Researcher: The target is small ribosomal subunit protein bS6 from Candidatus Gottesmanbacteria: MRTYELMVVAKPDFPVDDEARRKSLVQDLVGEGVSVDTISVVGKKRLAYEIKKQTEGVYLLATLTGQSIKNAEIQKRANVNASVLRFLLIIKH

The starting design is an antibody Fv: VH: EVKLVESGGGLVKLGGSLKLSCAASGFTFSKYYMSWVRQTPEKRLELVAAINPDGSETYYPDTVKGLFTISRDNAKNTLYLQMSRLKSEDTALYYCTRDRVINGFFLSIKYWGQGTSVTVSS VL: DIVLTQSTSSLSASLGDRVTITCRASQDVYNFLSWYQQRPDGTVKLLIYYSDLLQSGVPSRFSGSGSGTDYSLTITNLEQEDIATYFCQQIFDNDPLTFGGGTKLEIK

Co-folded model of the target and the binder:
Amino acid sequence: MRTYELMVVAKPDFPVDDEARRKSLVQDLVGEGVSVDTISVVGKKRLAYEIKKQTEGVYLLATLTGQSIKNAEIQKRANVNASVLRFLLIIKH
Amino acid sequence: EVKLVESGGGLVKLGGSLKLSCAASGFTFSKYYMSWVRQTPEKRLELVAAINPDGSETYYPDTVKGLFTISRDNAKNTLYLQMSRLKSEDTALYYCTRDRVINGFFLSIKYWGQGTSVTVSS
Amino acid sequence: DIVLTQSTSSLSASLGDRVTITCRASQDVYNFLSWYQQRPDGTVKLLIYYSDLLQSGVPSRFSGSGSGTDYSLTITNLEQEDIATYFCQQIFDNDPLTFGGGTKLEIK
Repeated sequence: MRTYELMVVAKPDFPVDDEARRKSLVQDLVGEGVSVDTISVVGKKRLAYEIKKQTEGVYLLATLTGQSIKNAEIQKRANVNASVLRFLLIIKH
Repeated sequence: EVKLVESGGGLVKLGGSLKLSCAASGFTFSKYYMSWVRQTPEKRLELVAAINPDGSETYYPDTVKGLFTISRDNAKNTLYLQMSRLKSEDTALYYCTRDRVINGFFLSIKYWGQGTSVTVSS
Repeated sequence: DIVLTQSTSSLSASLGDRVTITCRASQDVYNFLSWYQQRPDGTVKLLIYYSDLLQSGVPSRFSGSGSGTDYSLTITNLEQEDIATYFCQQIFDNDPLTFGGGTKLEIK
């Protein structure tokens, strides 16, 4: 089992105050075999030069526990989720 | 081996202009975000410009916005900083940097050049 | 702007010692914090990124820790080549990203 951190940037209109919606967004991205331990709402943040189509996004920071969380699998799920602009997966240990 | 070599620094008068160059080698230059970071005589570090891989987007802090211009020539593997209307506060050692950006997130400045010195005199 | 404060500007230690350099942010930077070594000749090297991840090629005697607003760089078994100035940097808010004021390490 390893620990990870996942930053998710969602569209500005994502209902970030809804705990169930935050949890389902993160869980859907990481898959059923991953424990979503915490989700912190970072809030709205103006996007600099990395995301060309949006001027701001809603940032969520999740802590995860899982056996082998793969960036490519999260990317596949992110590609079909209209609410997700970007993500960053970090292996902590 | 990643190599970043800055040049073009020197002595310049107040209000003058100067163009810095950074020759890059040892990596696919066109794939990387690049920046200029300066160190003042007081040893403070500050980012003064950043540019994305294809050069279509740039960033400047308010302190130099409208005065400095970052650009890149991916065919020549060269990064540039055009500085205009130079002030005494622009006296610094200027570093060319290759930035670590993953999925649009800056994580760190992975490689630094040796720096080129700019002195603005009255 | 997010201000990073390295409360100790200069630190003196002996070979073989363990030292800890601190960095306090004016707001939460969510582990988007890195540490750099600037040697006396001006060369700069990344040591730690994302608060505690060791950059490839950096000796394991360097480590990072912290979260929220409080971060630290720890160096064990100090060696002569560790004479340098150490800077923290946050990139959580990249408009602009900011650096700490530096901590100069000298060997007695």

How does it sit?

Modeller: It lies across the target's strands. Numbering is sequential along each chain; HC and LC mark the binder's heavy and light chains, and unprefixed residues are the target's. HC F105 rests against M7, V9, R86, F87 and L88, with HC I102 and LC F32 also on L88. LC Y30 and LC F92 meet V42. LC N31 and LC Y50 hydrogen-bond to E5, and LC D52 forms a salt bridge with K92. All structures and outcomes here are computed, not measured.

Researcher: Take HC E57S + LC D95Q + LC L97Y. Of the old residues, only HC E57 touches the target, at Y49. What is the predicted effect on binding?

Modeller: Improvement, so all three carry forward. HC S57 leaves Y49, LC Q95 grazes A48, and LC Y97 makes no lasting contact. These contacts don't explain the gain.

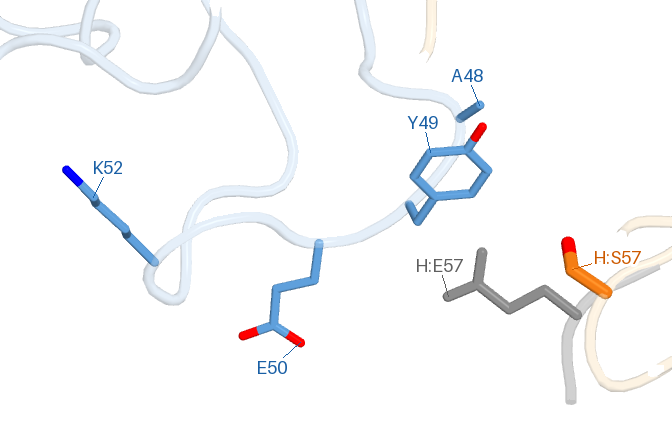
HC E57S near A48, Y49, E50 and K52, with the old side chain gray, the new orange and target residues blue. Each close-up shows one of several predicted models, with close polar atoms joined by dashes; the text follows the consensus of the predictions, so the two can differ.

Researcher: HC F105M + LC Y30F alters the ring over M7 and V9 and the ring on V42 and L61. Which way does affinity move?

Modeller: Sharply downward, the prediction says. HC M105 trades R86 for Y59, while LC F30 keeps both partners. HC L107 gains L88, but LC F32 loses it, and HC G104 loses its bond to R86. Flexible methionine may support this patch less well than a ring.

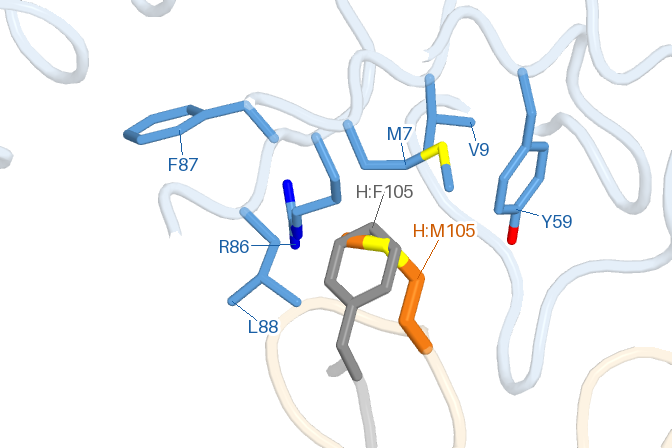
HC F105M among M7, V9, Y59, R86, F87 and L88.

Researcher: What happens with LC Y50R + LC S51F + LC L53M? The tyrosine contacts E5, I90 and K92; the other two brush the K92 region.

Modeller: Predicted binding falls steeply. LC R50 pairs with E5 and keeps I90 but loses K92, and LC M53 reaches H93. A salt bridge apparently cannot replace the ring's packing.

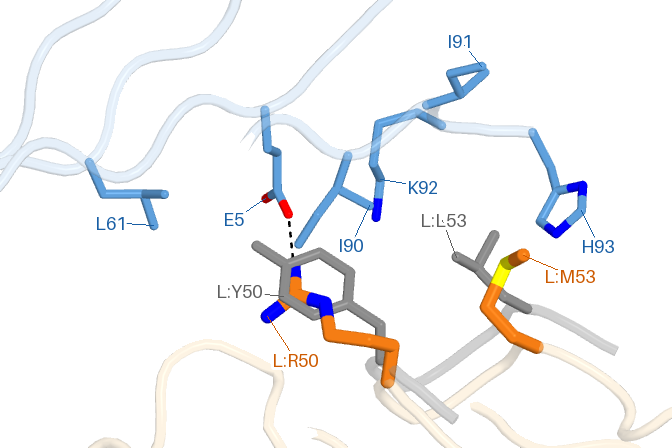
LC Y50R + LC L53M near E5, I90, K92 and H93.

Researcher: In HC S57A + HC F105W + LC F92Y, the serine has no partner, HC F105 covers the M7 patch, and LC F92 lies on V42 and K45. Your short verdict?

Modeller: A large predicted decline. Both new rings keep the old partners, and HC W105 adds Y59 and a bond to F87's backbone. However, LC Y30 loses L61 and LC N31 loses E5, so the extra bulk may displace the light chain.

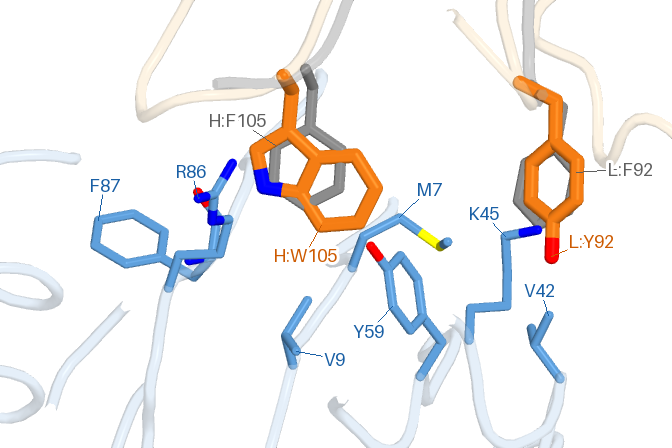
HC F105W + LC F92Y with M7, V9, V42, K45 and F87.

Researcher: Where does HC N103L + HC G104E + LC Q95V send affinity? The old residues respectively bond to F87's backbone, bond to R86 and graze A48.

Modeller: Far lower, as modelled. HC E104 keeps its backbone bond and LC D93 pairs with K45, but HC L103 only brushes R86. Leucine's side chain cannot hydrogen-bond, which may contribute.

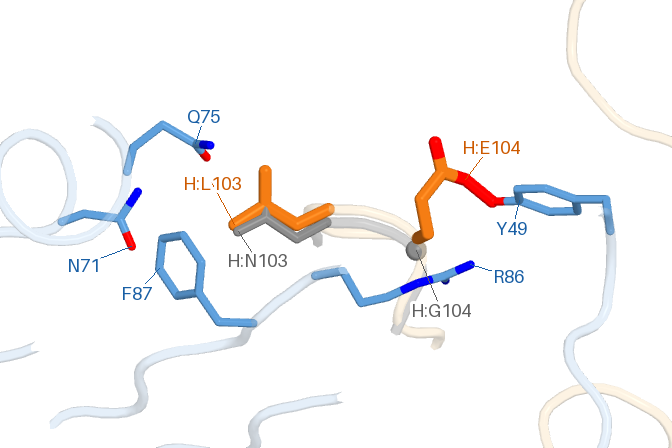
HC N103L + HC G104E near Y49, R86 and F87.

Researcher: What becomes of binding with HC K110E + LC I91L + LC Q95D? Only the glutamine reaches the target, lightly, at A48.

Modeller: It is expected to drop. None of the new residues holds a contact, though LC D93 again pairs with K45. The contacts leave this unexplained.

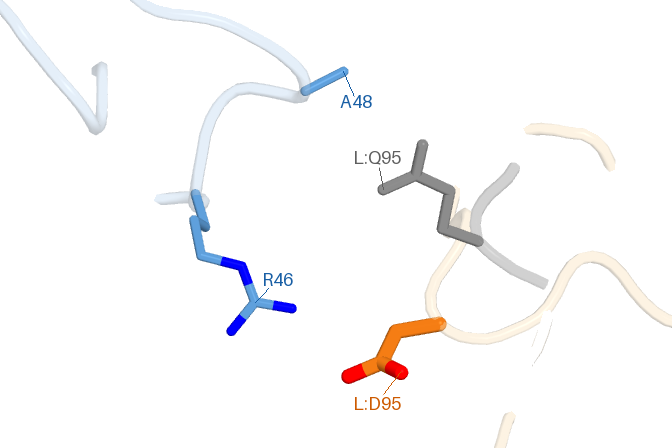
LC Q95D near R46 and A48.

Researcher: HC L107S + LC Y30H + LC F92M replaces a leucine on I90 and both rings on V42. The consequence, briefly?

Modeller: A large computed decline. The variant has no reliable placement, so its contacts are unknown. Thinning three hydrophobic contacts together is a plausible cause.

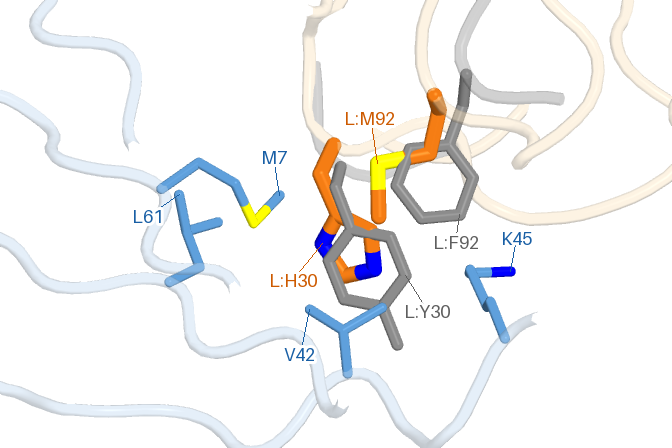
LC F92M + LC Y30H near M7, V42, K45 and L61.

Researcher: Which direction for HC Y33K + LC D52E + LC L53I? The tyrosine grazes Y49, the aspartate pairs with K92, and the leucine skims I90 through K92.

Modeller: Downward in predicted affinity. LC E52 keeps the salt bridge, but HC K33 leaves Y49 and LC Y50 stops packing against E5 and K92. Even conservative substitutions may unsettle that neighbouring ring.

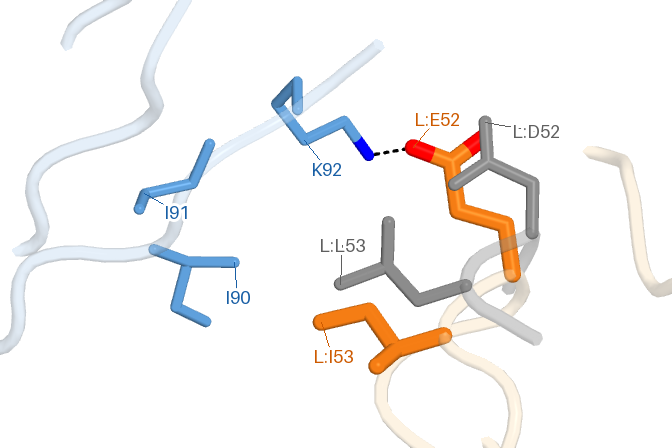
LC D52E + LC L53I beside I90, I91 and K92.

Researcher: What happens with HC G104N + HC F105G + LC Y30H? These positions contact R86, the M7 patch, and V42 with L61, respectively.

Modeller: Modelled binding drops greatly, and no dependable pose emerges. Glycine probably leaves the hydrophobic patch uncovered, though its effect isn't isolated.

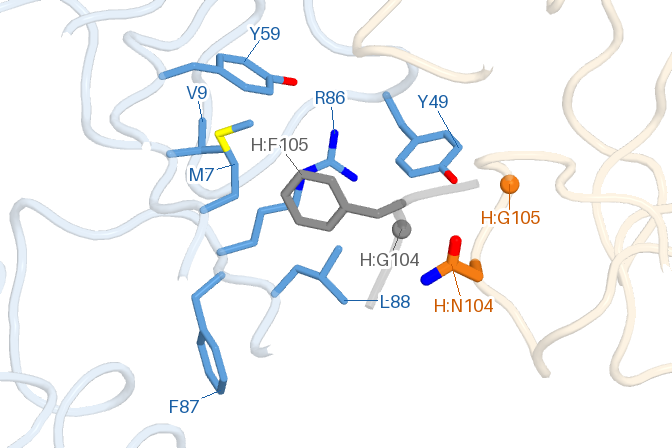
HC F105G + HC G104N, laid onto the earlier design's pose, near M7, V9, R86 and L88.

Researcher: Sum up HC F105Y + LC S51D + LC F92Y. The phenylalanines cover the M7 and V42 patches, and the serine brushes K92.

Modeller: A steep predicted decline, with the pose uncertain. A hydroxyl may be costly to bury at either ring position, but the aspartate could also contribute.

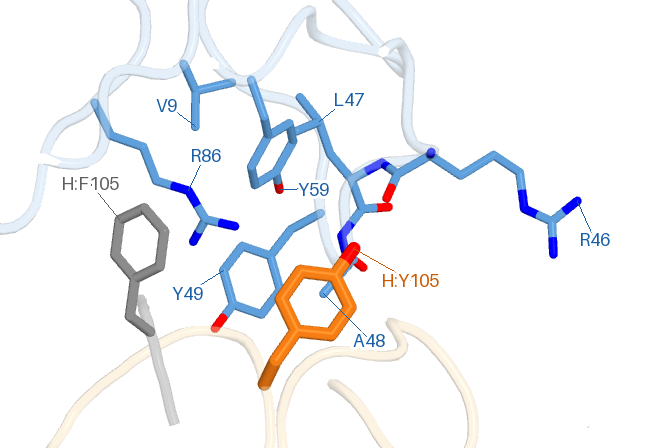
HC F105Y, laid onto the earlier design's pose, near V9, L47, Y49, Y59 and R86.

Researcher: How does HC N103D + LC S51K shift affinity? The asparagine bonds to F87's backbone, and the serine lightly touches K92.

Modeller: Strongly downward, by prediction. HC D103 bonds to Y49 and R86 instead. LC K51 sits close to K92, and LC Y50 loses its packing there. Repulsion between the lysines may outweigh the new bonds.

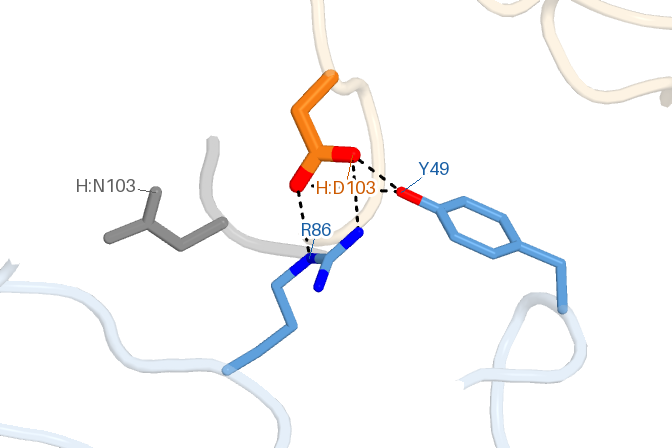
HC N103D beside Y49 and R86, with the old binder laid onto the new pose.

Researcher: What does HC P53G + HC R100E + LC Y97F do? None of the old residues steadily touches the target.

Modeller: Predicted binding stays about the same, so the best design so far remains the one from step one. LC F92 gains a backbone bond to K45, but the substituted positions still lack partners, which may explain their tolerance.

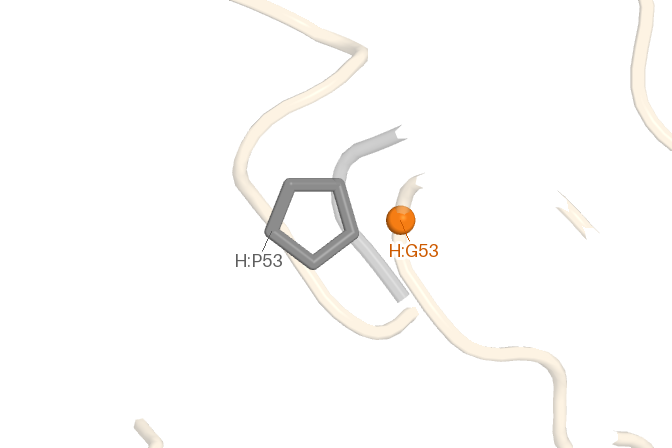
HC P53G, with no target residue close enough to draw.

Researcher: LC N31S + LC Y50H + LC F92H changes both hydrogen-bond partners of E5 and the ring on V42 and K45. A verdict on the prediction?

Modeller: Decline. LC S31 loses E5. LC H50 still bonds to E5 but packs only against I90, and LC H92 bonds to K45 while losing V42. The smaller side chains probably cover too little surface.

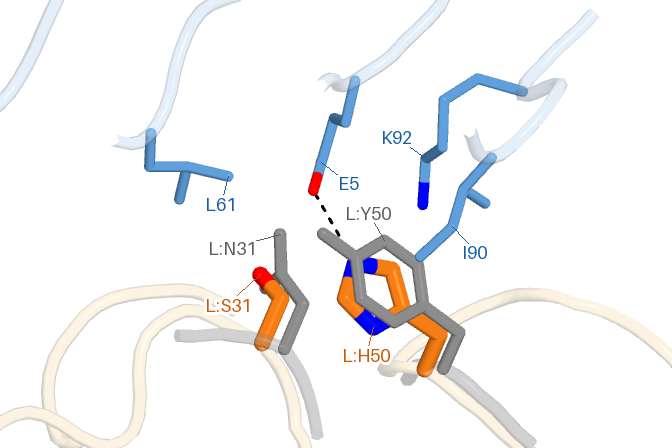
LC Y50H + LC N31S near E5, L61, I90 and K92.

Researcher: Which way does affinity go with HC R100E + HC G104I + LC I91S? Only the glycine has a contact, its backbone bond to R86.

Modeller: Upward, as predicted, and all three join the best design so far. HC I104 lies against Y49 and R86, HC N103 takes over packing on R86 from HC F105, and LC Y50 gains a backbone bond to K92. Isoleucine may fill space that glycine leaves empty, although the credit can't be separated.

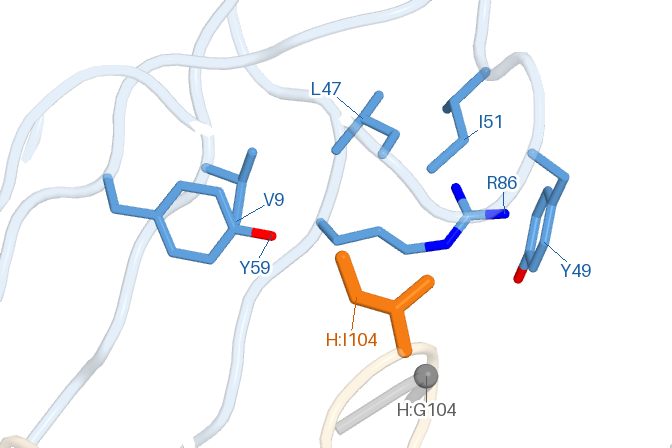
HC G104I near L47, Y49, I51 and R86.

Researcher: What happens with HC I104M + LC Y50G? The isoleucine touches Y49 and R86; the tyrosine, E5, I90 and K92.

Modeller: Binding is expected to fall sharply. HC M104 adds I51, but HC N103 loses its R86 packing and LC G50 retains only a backbone bond to K92. Losing the tyrosine is the likelier cause, given its other replacements.

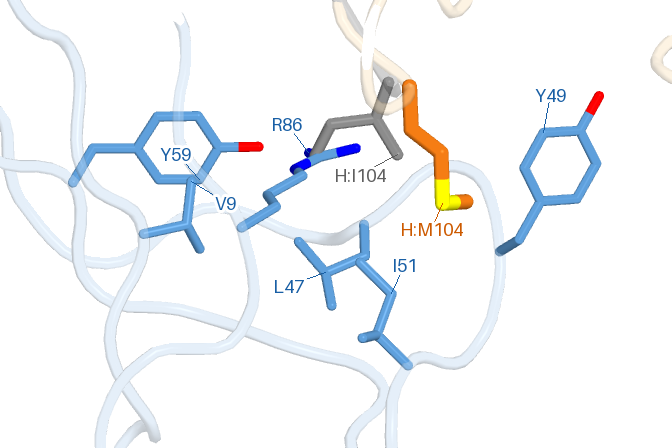
HC I104M near L47, Y49, I51 and R86.

Researcher: In LC Y30W + LC D93N, the tyrosine rests on V42 and L61, and the aspartate grazes K45. The predicted consequence?

Modeller: Improvement, and both are kept. LC W30 covers S40 and V42, and LC N93 hydrogen-bonds to K45, while LC Y50 loses its backbone bond to K92. The broader ring, the new bond or both may be responsible.

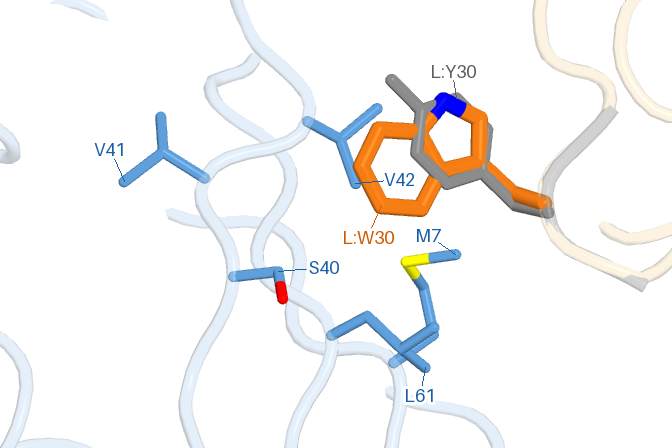
LC Y30W near M7, S40, V41, V42 and L61.

Researcher: Which design is best overall?

Modeller: The one combining steps one, fourteen and sixteen, predicted to bind far better than the start, with a confidently modelled interface: VH: EVKLVESGGGLVKLGGSLKLSCAASGFTFSKYYMSWVRQTPEKRLELVAAINPDGSSTYYPDTVKGLFTISRDNAKNTLYLQMSRLKSEDTALYYCTRDEVINIFFLSIKYWGQGTSVTVSS VL: DIVLTQSTSSLSASLGDRVTITCRASQDVWNFLSWYQQRPDGTVKLLIYYSDLLQSGVPSRFSGSGSGTDYSLTITNLEQEDIATYFCQQSFNNQPYTFGGGTKLEIK

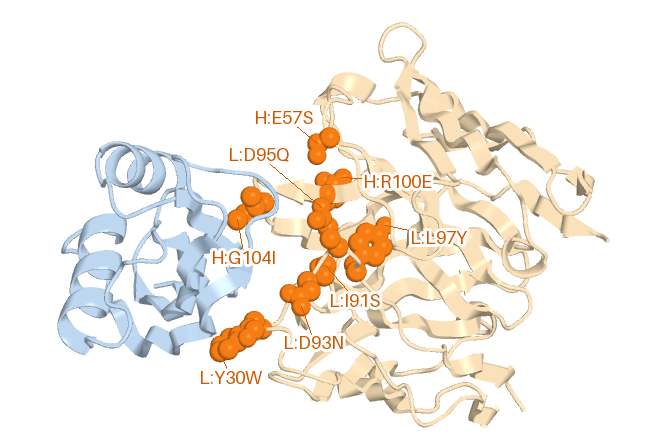
The final complex, target pale blue and binder pale orange, with side chains that differ from the start as orange spheres.

Researcher: What does this target want from a binder?

Modeller: The predictions favor hydrophobic cover over the strands, edged with polar bonds. Substitutions come in groups here, so each position's preference is an inference. Phenylalanine suits HC 105, over M7, V9, F87 and L88; tyrosine suits LC 50, bonding to E5 and lying along I90 and K92; and phenylalanine suits LC 92, on V42 and K45. Every variant replacing one of these fares worse.

Around them, the predictions favor aliphatic side chains at HC 102, HC 104 and HC 107, aromatics at LC 30 and LC 32, asparagines at HC 103, LC 31 and LC 93, and aspartate at LC 52 facing K92. They argue against resizing the three key rings, adding hydroxyls to the two phenylalanines, placing positive charge beside K92, or giving up packing to gain a salt bridge.